Q: What is the target, and where does the binder sit on it?

A: It is a DUF4363 domain-containing protein from Eubacteriales. The site is mostly helical and takes in a largely hydrophobic stretch near the N-terminus, a more polar patch in the middle of the chain, and residues near the C-terminus.

Q: Here is the target sequence: MKRLWIAALLLAALFGATLCNNLYLRGFTGALNALLEQAEARAETGDWEEARVLTEQALTQWQSRDSYLHILLRHSDTDQIYTGFQEVLEFLTCQEAGEYSAANARLMTQISLLYEAEQFTLKNVL

And here is the starting design, a 63-residue minibinder: MLAKLAVTQAKALITAGEKLANGEESEDEVADYLIDVIINQIITLKNAIKDYYDYKKEHHHHQ

Co-folded model of the target and the binder:
Amino acid sequence: MKRLWIAALLLAALFGATLCNNLYLRGFTGALNALLEQAEARAETGDWEEARVLTEQALTQWQSRDSYLHILLRHSDTDQIYTGFQEVLEFLTCQEAGEYSAANARLMTQISLLYEAEQFTLKNVL
Amino acid sequence: MLAKLAVTQAKALITAGEKLANGEESEDEVADYLIDVIINQIITLKNAIKDYYDYKKEHHHHQ
């Protein structure tokens, strides 16, 4: 009798926690991409230093959740994003506008795909 | 990983409701089903954490 209600409540709590984590990942990836978009806007006006600062802020936020991301995401996906940050920072240092824009767009796409891959899974199973 | 966990959890709750509505299984049998689902979710998380520690160990031991 009470075993059923305890088990049902635990699973419902897990479901709620899992959904909250899904929403958190969406917000987190969105925040990273917002910083990278602002960085590109600053680079377009010639403010390469501010573009670098904004990109470094995004990298710092990414790194601060290293264990969470590596537990929930594939190691290859997280390693690719870290490598993408390094590539973007290198092009910002060299002030290569075309290469920076391409690298930044690629990085933002890879970040968006982390969340979109989860959405495609939900869509395909439901 | 989050999406698959959530779908499994939702399907298990729906299945439990169907089992109770049909009356073919006792409340204890439905509870055992839900507990098994919970245990499998914990095993999945445990394996993900183990994979992270194995990843960290490899990157820390590069010299």

How certain are the comparisons?

A: All structures and binding effects are predicted, not measured, and may be mistaken. Each design is made from and compared with the template, meaning the best design so far.

Q: What does Gln9→Val do in the binder's first helix?

A: The design ranks worse. Gln9 lies against target Leu11, Leu14 and Phe15 and hydrogen-bonds to Thr18 and the Phe15 backbone. A valine side chain cannot make those bonds, which may be the cause, though the variant has no reliable placement to inspect.

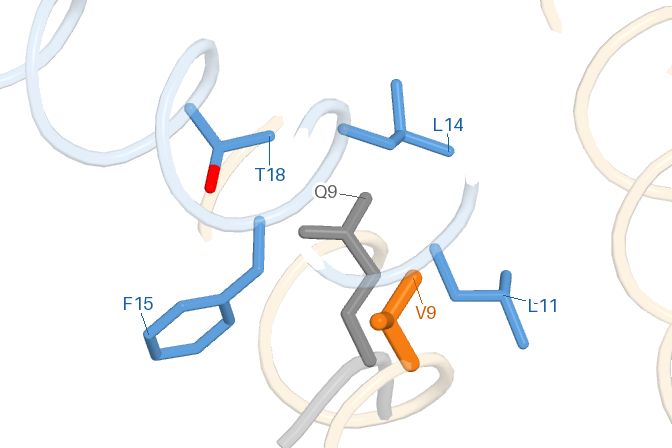
Gln9→Val beside target Leu11, Leu14, Phe15 and Thr18, with the old side chain gray, the new one orange and target residues blue. Here and below, any dashes link polar atoms that lie close in one sampled model; the text goes by what most predictions agree on, which may be fewer bonds.

Q: And Asp28→Ala with Tyr55→Phe, in the second helix?

A: By the model, this design is less likely to bind. In the template, Asp28 forms a salt bridge with target Arg3, while Tyr55 rests on target His70 and His75 and hydrogen-bonds to Asp79. The substitutions remove both the charge and the hydroxyl. Either loss could matter, and the resulting pose is uncertain.

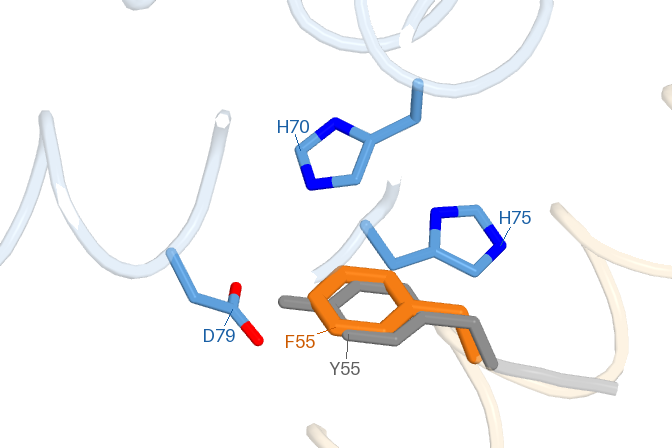
Tyr55→Phe beside target His70, His75 and Asp79.

Q: How does Val7→Thr fare in the first helix?

A: It ranks better and becomes the template. Both side chains touch target Val125, so the contacts do not explain the gain. Threonine keeps valine's branched shape and adds a hydroxyl, which might suit a partly exposed position.

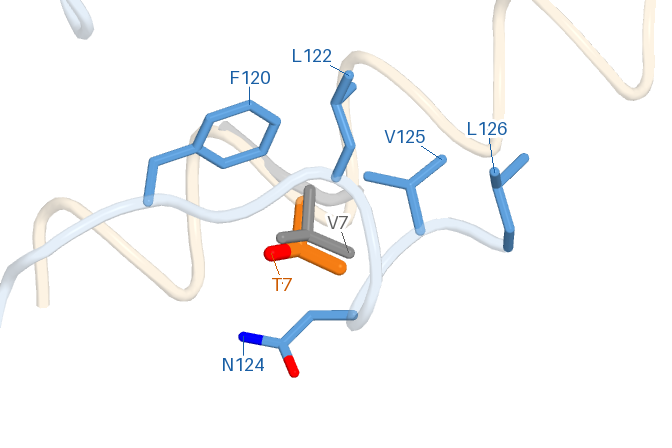
Val7→Thr with target Phe120, Asn124 and Val125.

Q: With Thr7 in place, what about Tyr52→Gln in the second helix?

A: The ranking is about the same, so the template stays. Glutamine gives up tyrosine's hydrogen bond to target Asp66 but still meets Ser67, His70 and Ile71. This patch apparently does not require an aromatic ring.

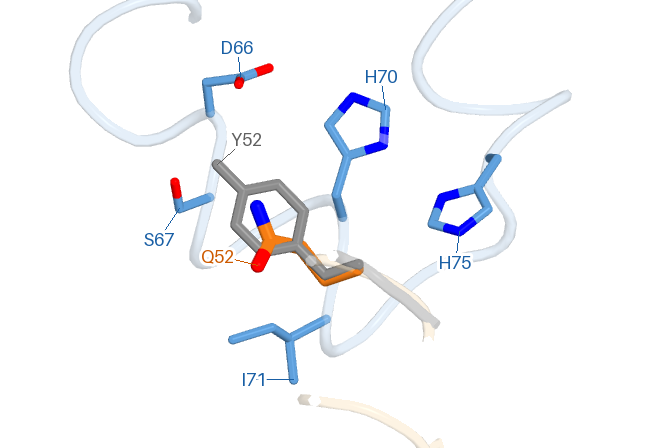
Tyr52→Gln with target Asp66, Ser67, His70 and Ile71.

Q: What follows from Lys11→Phe in the first helix?

A: The modelled interface deteriorates. Lysine leans on target Val125, whereas phenylalanine finds no lasting contact. A flexible chain may reach that surface where a rigid ring cannot.

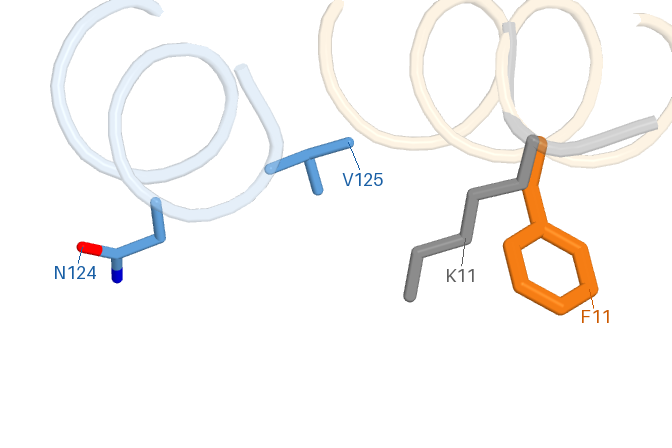
Lys11→Phe near target Asn124 and Val125.

Q: Suppose Ala6→Leu, in the first helix, is combined with Tyr52→Gln?

A: That design ranks better, and both substitutions enter the template. Ala6 touches target Phe15 and Phe120, and the longer leucine also reaches Thr18, Leu19 and Asn22. Gln52 hydrogen-bonds to target Ser67, replacing tyrosine's bond to Asp66. Nearby packing shifts too: binder Leu5 picks up target Thr18 and binder Gln41 picks up target Leu14, while binder Ala10, Val37 and Ile38 each give up some contact. Since Gln52 alone changes little, leucine may help, but the gain could depend on the pair.

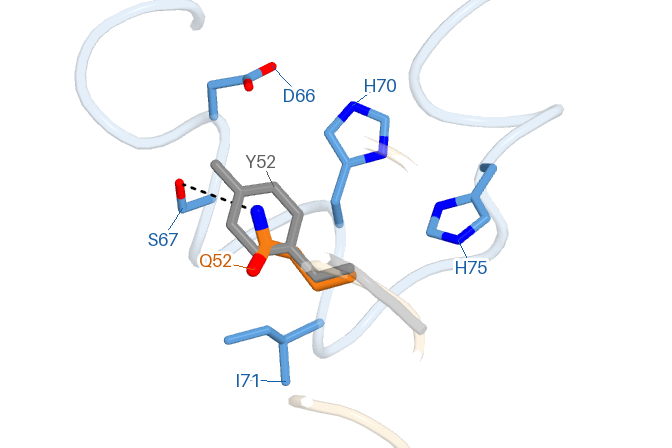
Tyr52→Gln beside target Asp66, Ser67, His70 and Ile71.

Q: What about Glu27→Arg and Ile35→Tyr, both in the second helix?

A: The design ranks about level with the template, and neither is kept. Ile35 only grazes the target, whereas tyrosine lies on target Ala7 and Leu10 and hydrogen-bonds to the Arg3 backbone. Arg27 keeps glutamate's contact with target Leu4 but loses target Met1. A gain and a loss may cancel, or both may be minor.

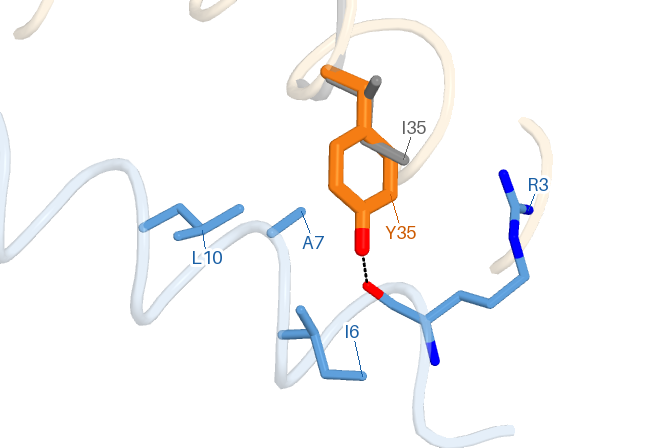
Ile35→Tyr with target Arg3, Ile6, Ala7 and Leu10.

Q: How does the binder respond to Met1→Gln, Leu2→Ile, Ala12→Pro and Glu27→Lys?

A: It is far less likely to bind, by the model, and has no dependable pose. In the template, binder Met1 and Leu2 sit against target Leu72, with backbone hydrogen bonds to Glu118. Binder Glu27 touches target Met1 and Leu4. Ala12 hardly meets the target, but it lies within the first helix, which proline could disrupt because it lacks a backbone amide hydrogen. No single substitution can be blamed here.

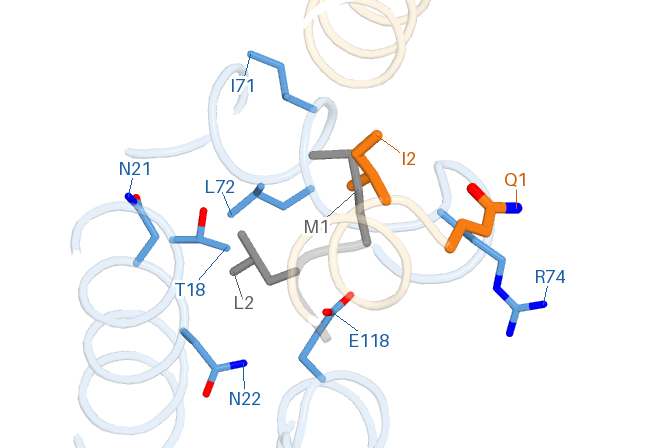
Leu2→Ile and Met1→Gln, laid onto the template's pose, near target Asn21, Asn22, Leu72 and Glu118.

Q: What happens with Gln9→Ala?

A: It ranks far worse. Alanine still touches target Leu11 and Phe15, but loses Leu14 and the hydrogen bonds to Thr18 and the Phe15 backbone. Binder Gln41 also leaves target Leu14, although binder Val37 regains target Leu11. Together with the valine result, this suggests that the position needs glutamine's reach and polar tip.

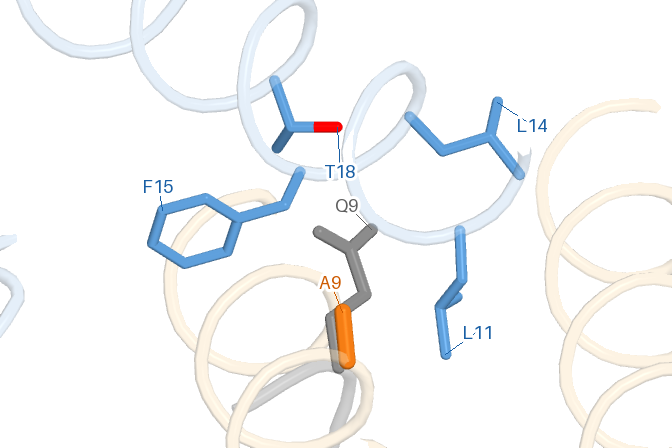
Gln9→Ala beside target Leu11, Leu14, Phe15 and Thr18.

Q: And Glu27→Tyr together with Ala31→Gly?

A: The modelled interface deteriorates. Tyr27 retains the contacts with target Met1 and Leu4, but Gly31 only skims target Arg3 and Leu4, where alanine fits closely. Binder Asp28 loses its salt bridge to target Arg3, though it still touches that residue and gains a hydrogen bond to the target's Met1 backbone. Glycine may leave a gap or loosen the helix, but its effect is not isolated.

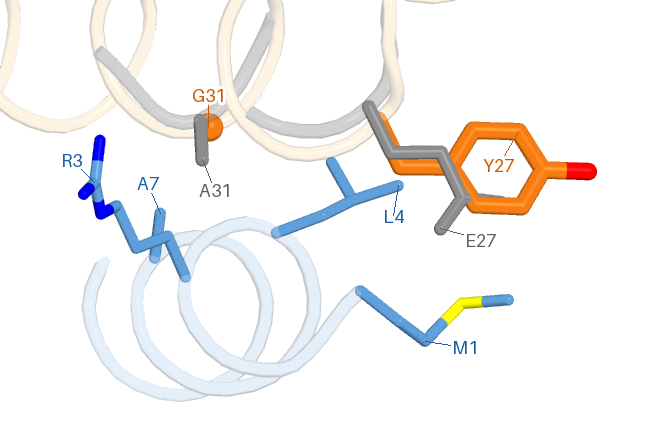
Glu27→Tyr and Ala31→Gly with target Met1, Arg3, Leu4 and Ala7.

Q: What does Tyr55→Ile do alone?

A: The design ranks far worse. Isoleucine keeps contact with target His75 but loses His70 and the hydrogen bond to Asp79. The bond from binder Asp51 to target His75 also disappears. Tyrosine probably suits this patch because its ring covers the histidines while its hydroxyl reaches the carboxylate.

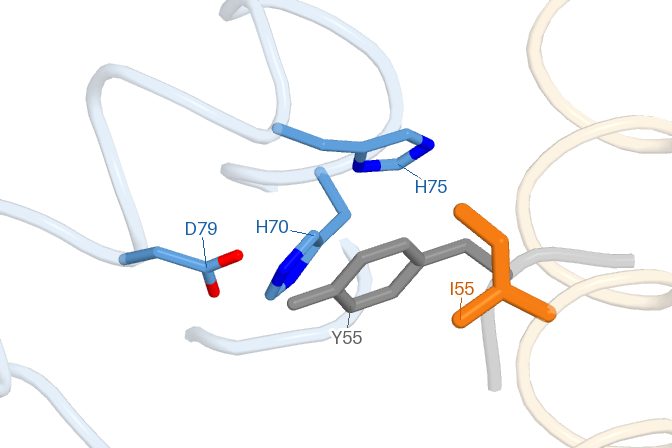
Tyr55→Ile beside target His70, His75 and Asp79.

Q: What of Ile35→Tyr, Ile38→Val, Thr44→Ile and Leu45→Ile along the second helix?

A: The modelled interface improves, and all four pass into the template. Where Ile35 makes only glancing contact, tyrosine lies across target Ile6, Ala7 and Leu10 and hydrogen-bonds to the Arg3 backbone. Val38 keeps isoleucine's contacts with target Leu10 and Leu11. Binder position 44 stays clear of the target, and Ile45 just brushes target Leu14. Tyr35 is the most visible change, but it brings no gain alongside Arg27, so the credit belongs to the set.

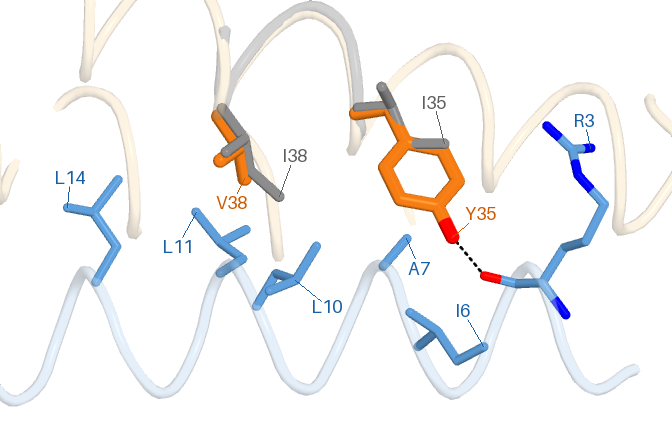
Ile35→Tyr and Ile38→Val with target Arg3, Ile6, Ala7, Leu10 and Leu11.

Q: How does Leu6→Gln compare with that template?

A: By the model, it is less likely to bind. Glutamine keeps target Phe15 and Thr18 but loses Leu19, Asn22 and Phe120. It hydrogen-bonds to Thr18, while binder Gln9 loses its bonds to that threonine and the Phe15 backbone. The new amide may be competing with Gln9 for a partner.

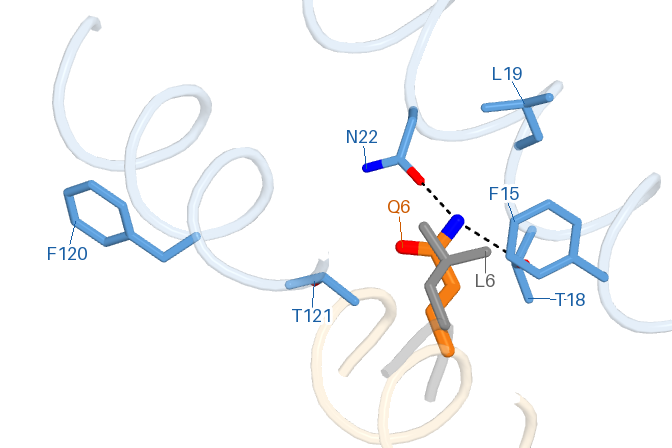
Leu6→Gln among target Phe15, Thr18, Leu19, Asn22 and Phe120.

Q: And Leu6→Ala?

A: The ranking hardly moves, and the template keeps leucine. Alanine touches only target Phe15, but binder Ala10, Leu34 and Val37 gain contacts that may offset this and the losses at binder Leu5 and Tyr35. Leucine's wider reach therefore seems dispensable here, and glutamine's penalty more likely reflects its polarity than lost packing.

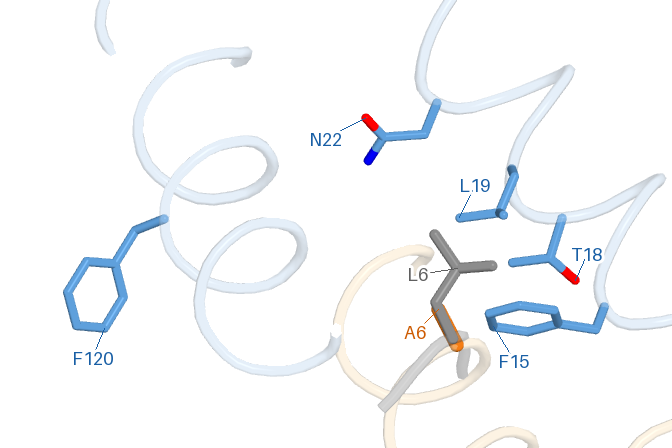
Leu6→Ala among target Phe15, Thr18, Leu19, Asn22 and Phe120.

Q: What is the effect of Gln52→Lys?

A: The modelled interface deteriorates sharply. Lysine still lies against target Ser67, His70 and Ile71, but the hydrogen bond to Ser67 is gone. Glutamine matches tyrosine earlier even without that bond, so the positive charge near the target's histidines may also be to blame.

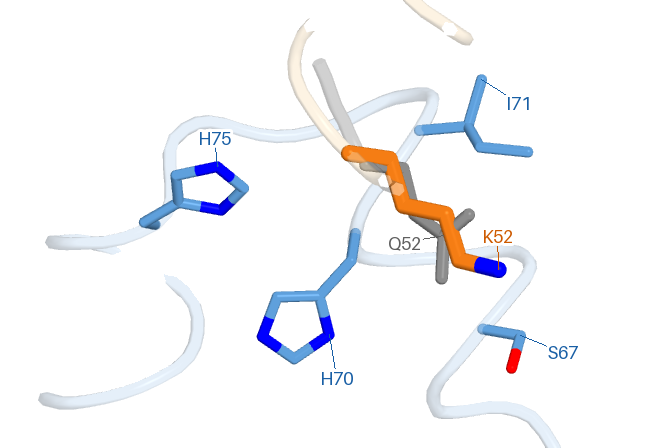
Gln52→Lys beside target Ser67, His70, Ile71 and His75.

Q: How about Val30→Leu, Tyr35→Ser, Ile45→Met and Ala48→Ser?

A: This design ranks worse. Ser35 loses tyrosine's hydrogen bond and packing, retaining only a faint touch on target Ala7. Leu30 meets target Leu4 less closely than valine does. Met45 gains firmer contact with target Leu14, and Ser48, like alanine, scarcely reaches target Ile71. The losses near the target's N-terminus plausibly outweigh the gains.

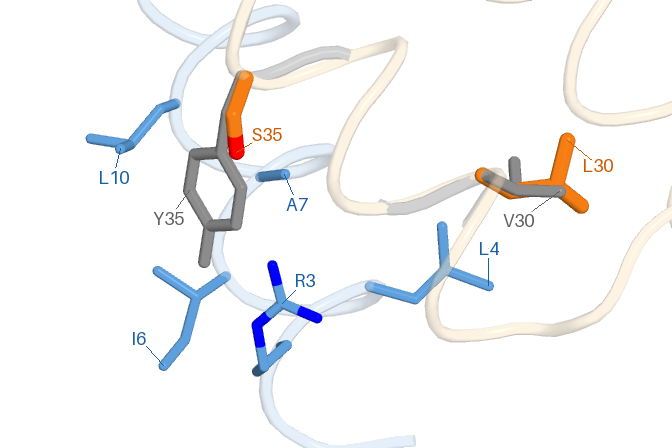
Tyr35→Ser and Val30→Leu with target Arg3, Leu4, Ile6, Ala7 and Leu10.

Q: What comes of Ile14→Met, Val38→Met, Gln52→Phe and His62→Tyr?

A: Binding is far less likely, by the model. Phe52 keeps glutamine's neighbors but cannot hydrogen-bond to target Ser67. Met38 spreads onto target Ala7 and Leu14, while binder Tyr35 loses target Ile6 and Leu10, which suggests crowding. Binder positions 14 and 62 have little or no contact before or after. The individual effects cannot be separated.

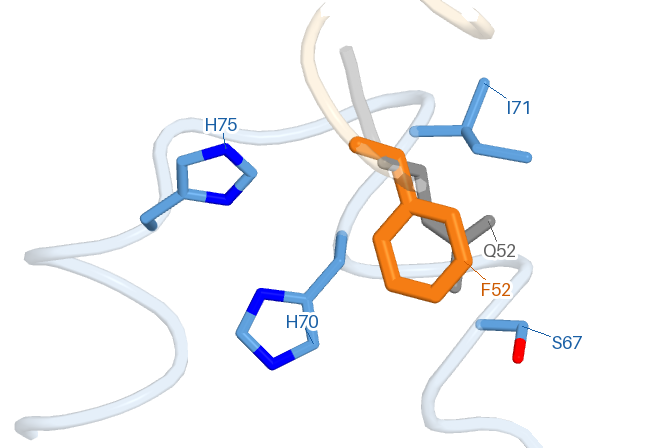
Gln52→Phe beside target Ser67, His70, Ile71 and His75.

Q: And Ile14→Leu, Asp51→Gly, Gln52→His and Tyr55→Trp?

A: The design ranks worse. His52 preserves the bond to target Ser67, and binder Leu14 remains peripheral. However, Gly51 loses aspartate's hydrogen bond to target His75, and Trp55 keeps only His75, losing His70 and the Asp79 bond. Those losses are the likeliest explanation.

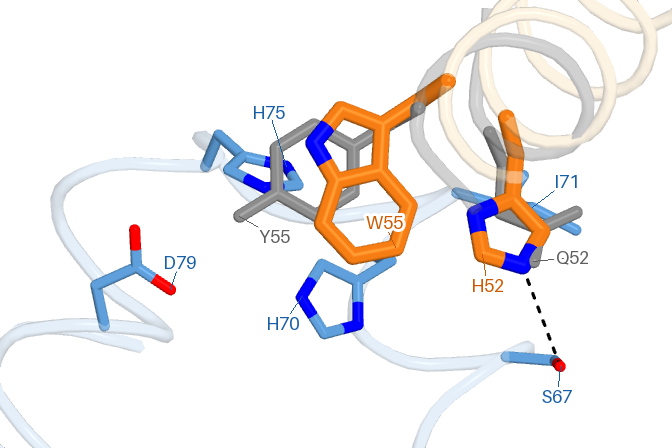
Gln52→His and Tyr55→Trp with target Ser67, His70, Ile71, His75 and Asp79.

Q: Which design is best overall?

A: It is the template carrying Ala6→Leu, Val7→Thr, Ile35→Tyr, Ile38→Val, Thr44→Ile, Leu45→Ile and Tyr52→Gln. It ranks far better than the start, and its interface is predicted with confidence.

Its sequence is: MLAKLLTTQAKALITAGEKLANGEESEDEVADYLYDVVINQIIIIKNAIKDQYDYKKEHHHHQ

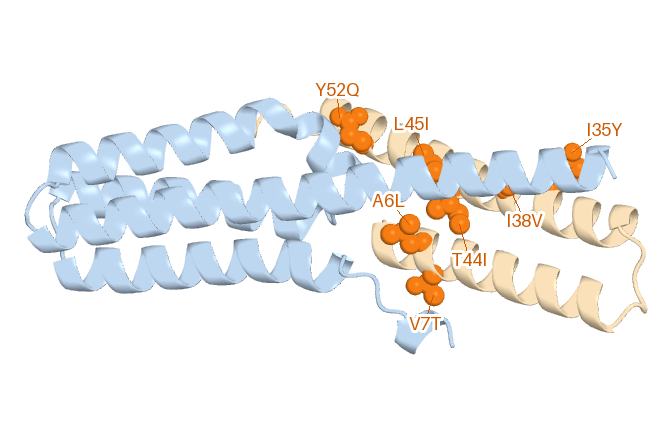
The final complex, with the target pale blue, the binder pale orange and side chains that differ from the start as orange spheres.

Q: What does this target want from a binder?

A: The predictions favor side chains that both pack and hydrogen-bond. The clearest cases are binder Gln9 against target Phe15 and Thr18, and binder Tyr55 against target His70, His75 and Asp79. They also favor an uncharged hydrogen-bonding residue such as glutamine at binder position 52, threonine at 7, lysine at 11, and either leucine or alanine at 6.

With less certainty, because the substitutions come in groups, they favor binder Tyr35, compact residues at 30, 31 and 38, and aspartates at 28 and 51 facing target Arg3 and His75 respectively.

They weigh against shortening binder Gln9, replacing Tyr55, or placing glutamine at 6, phenylalanine at 11 or lysine at 52. Designs that introduce proline or glycine into the helices also rank worse, though always alongside other substitutions.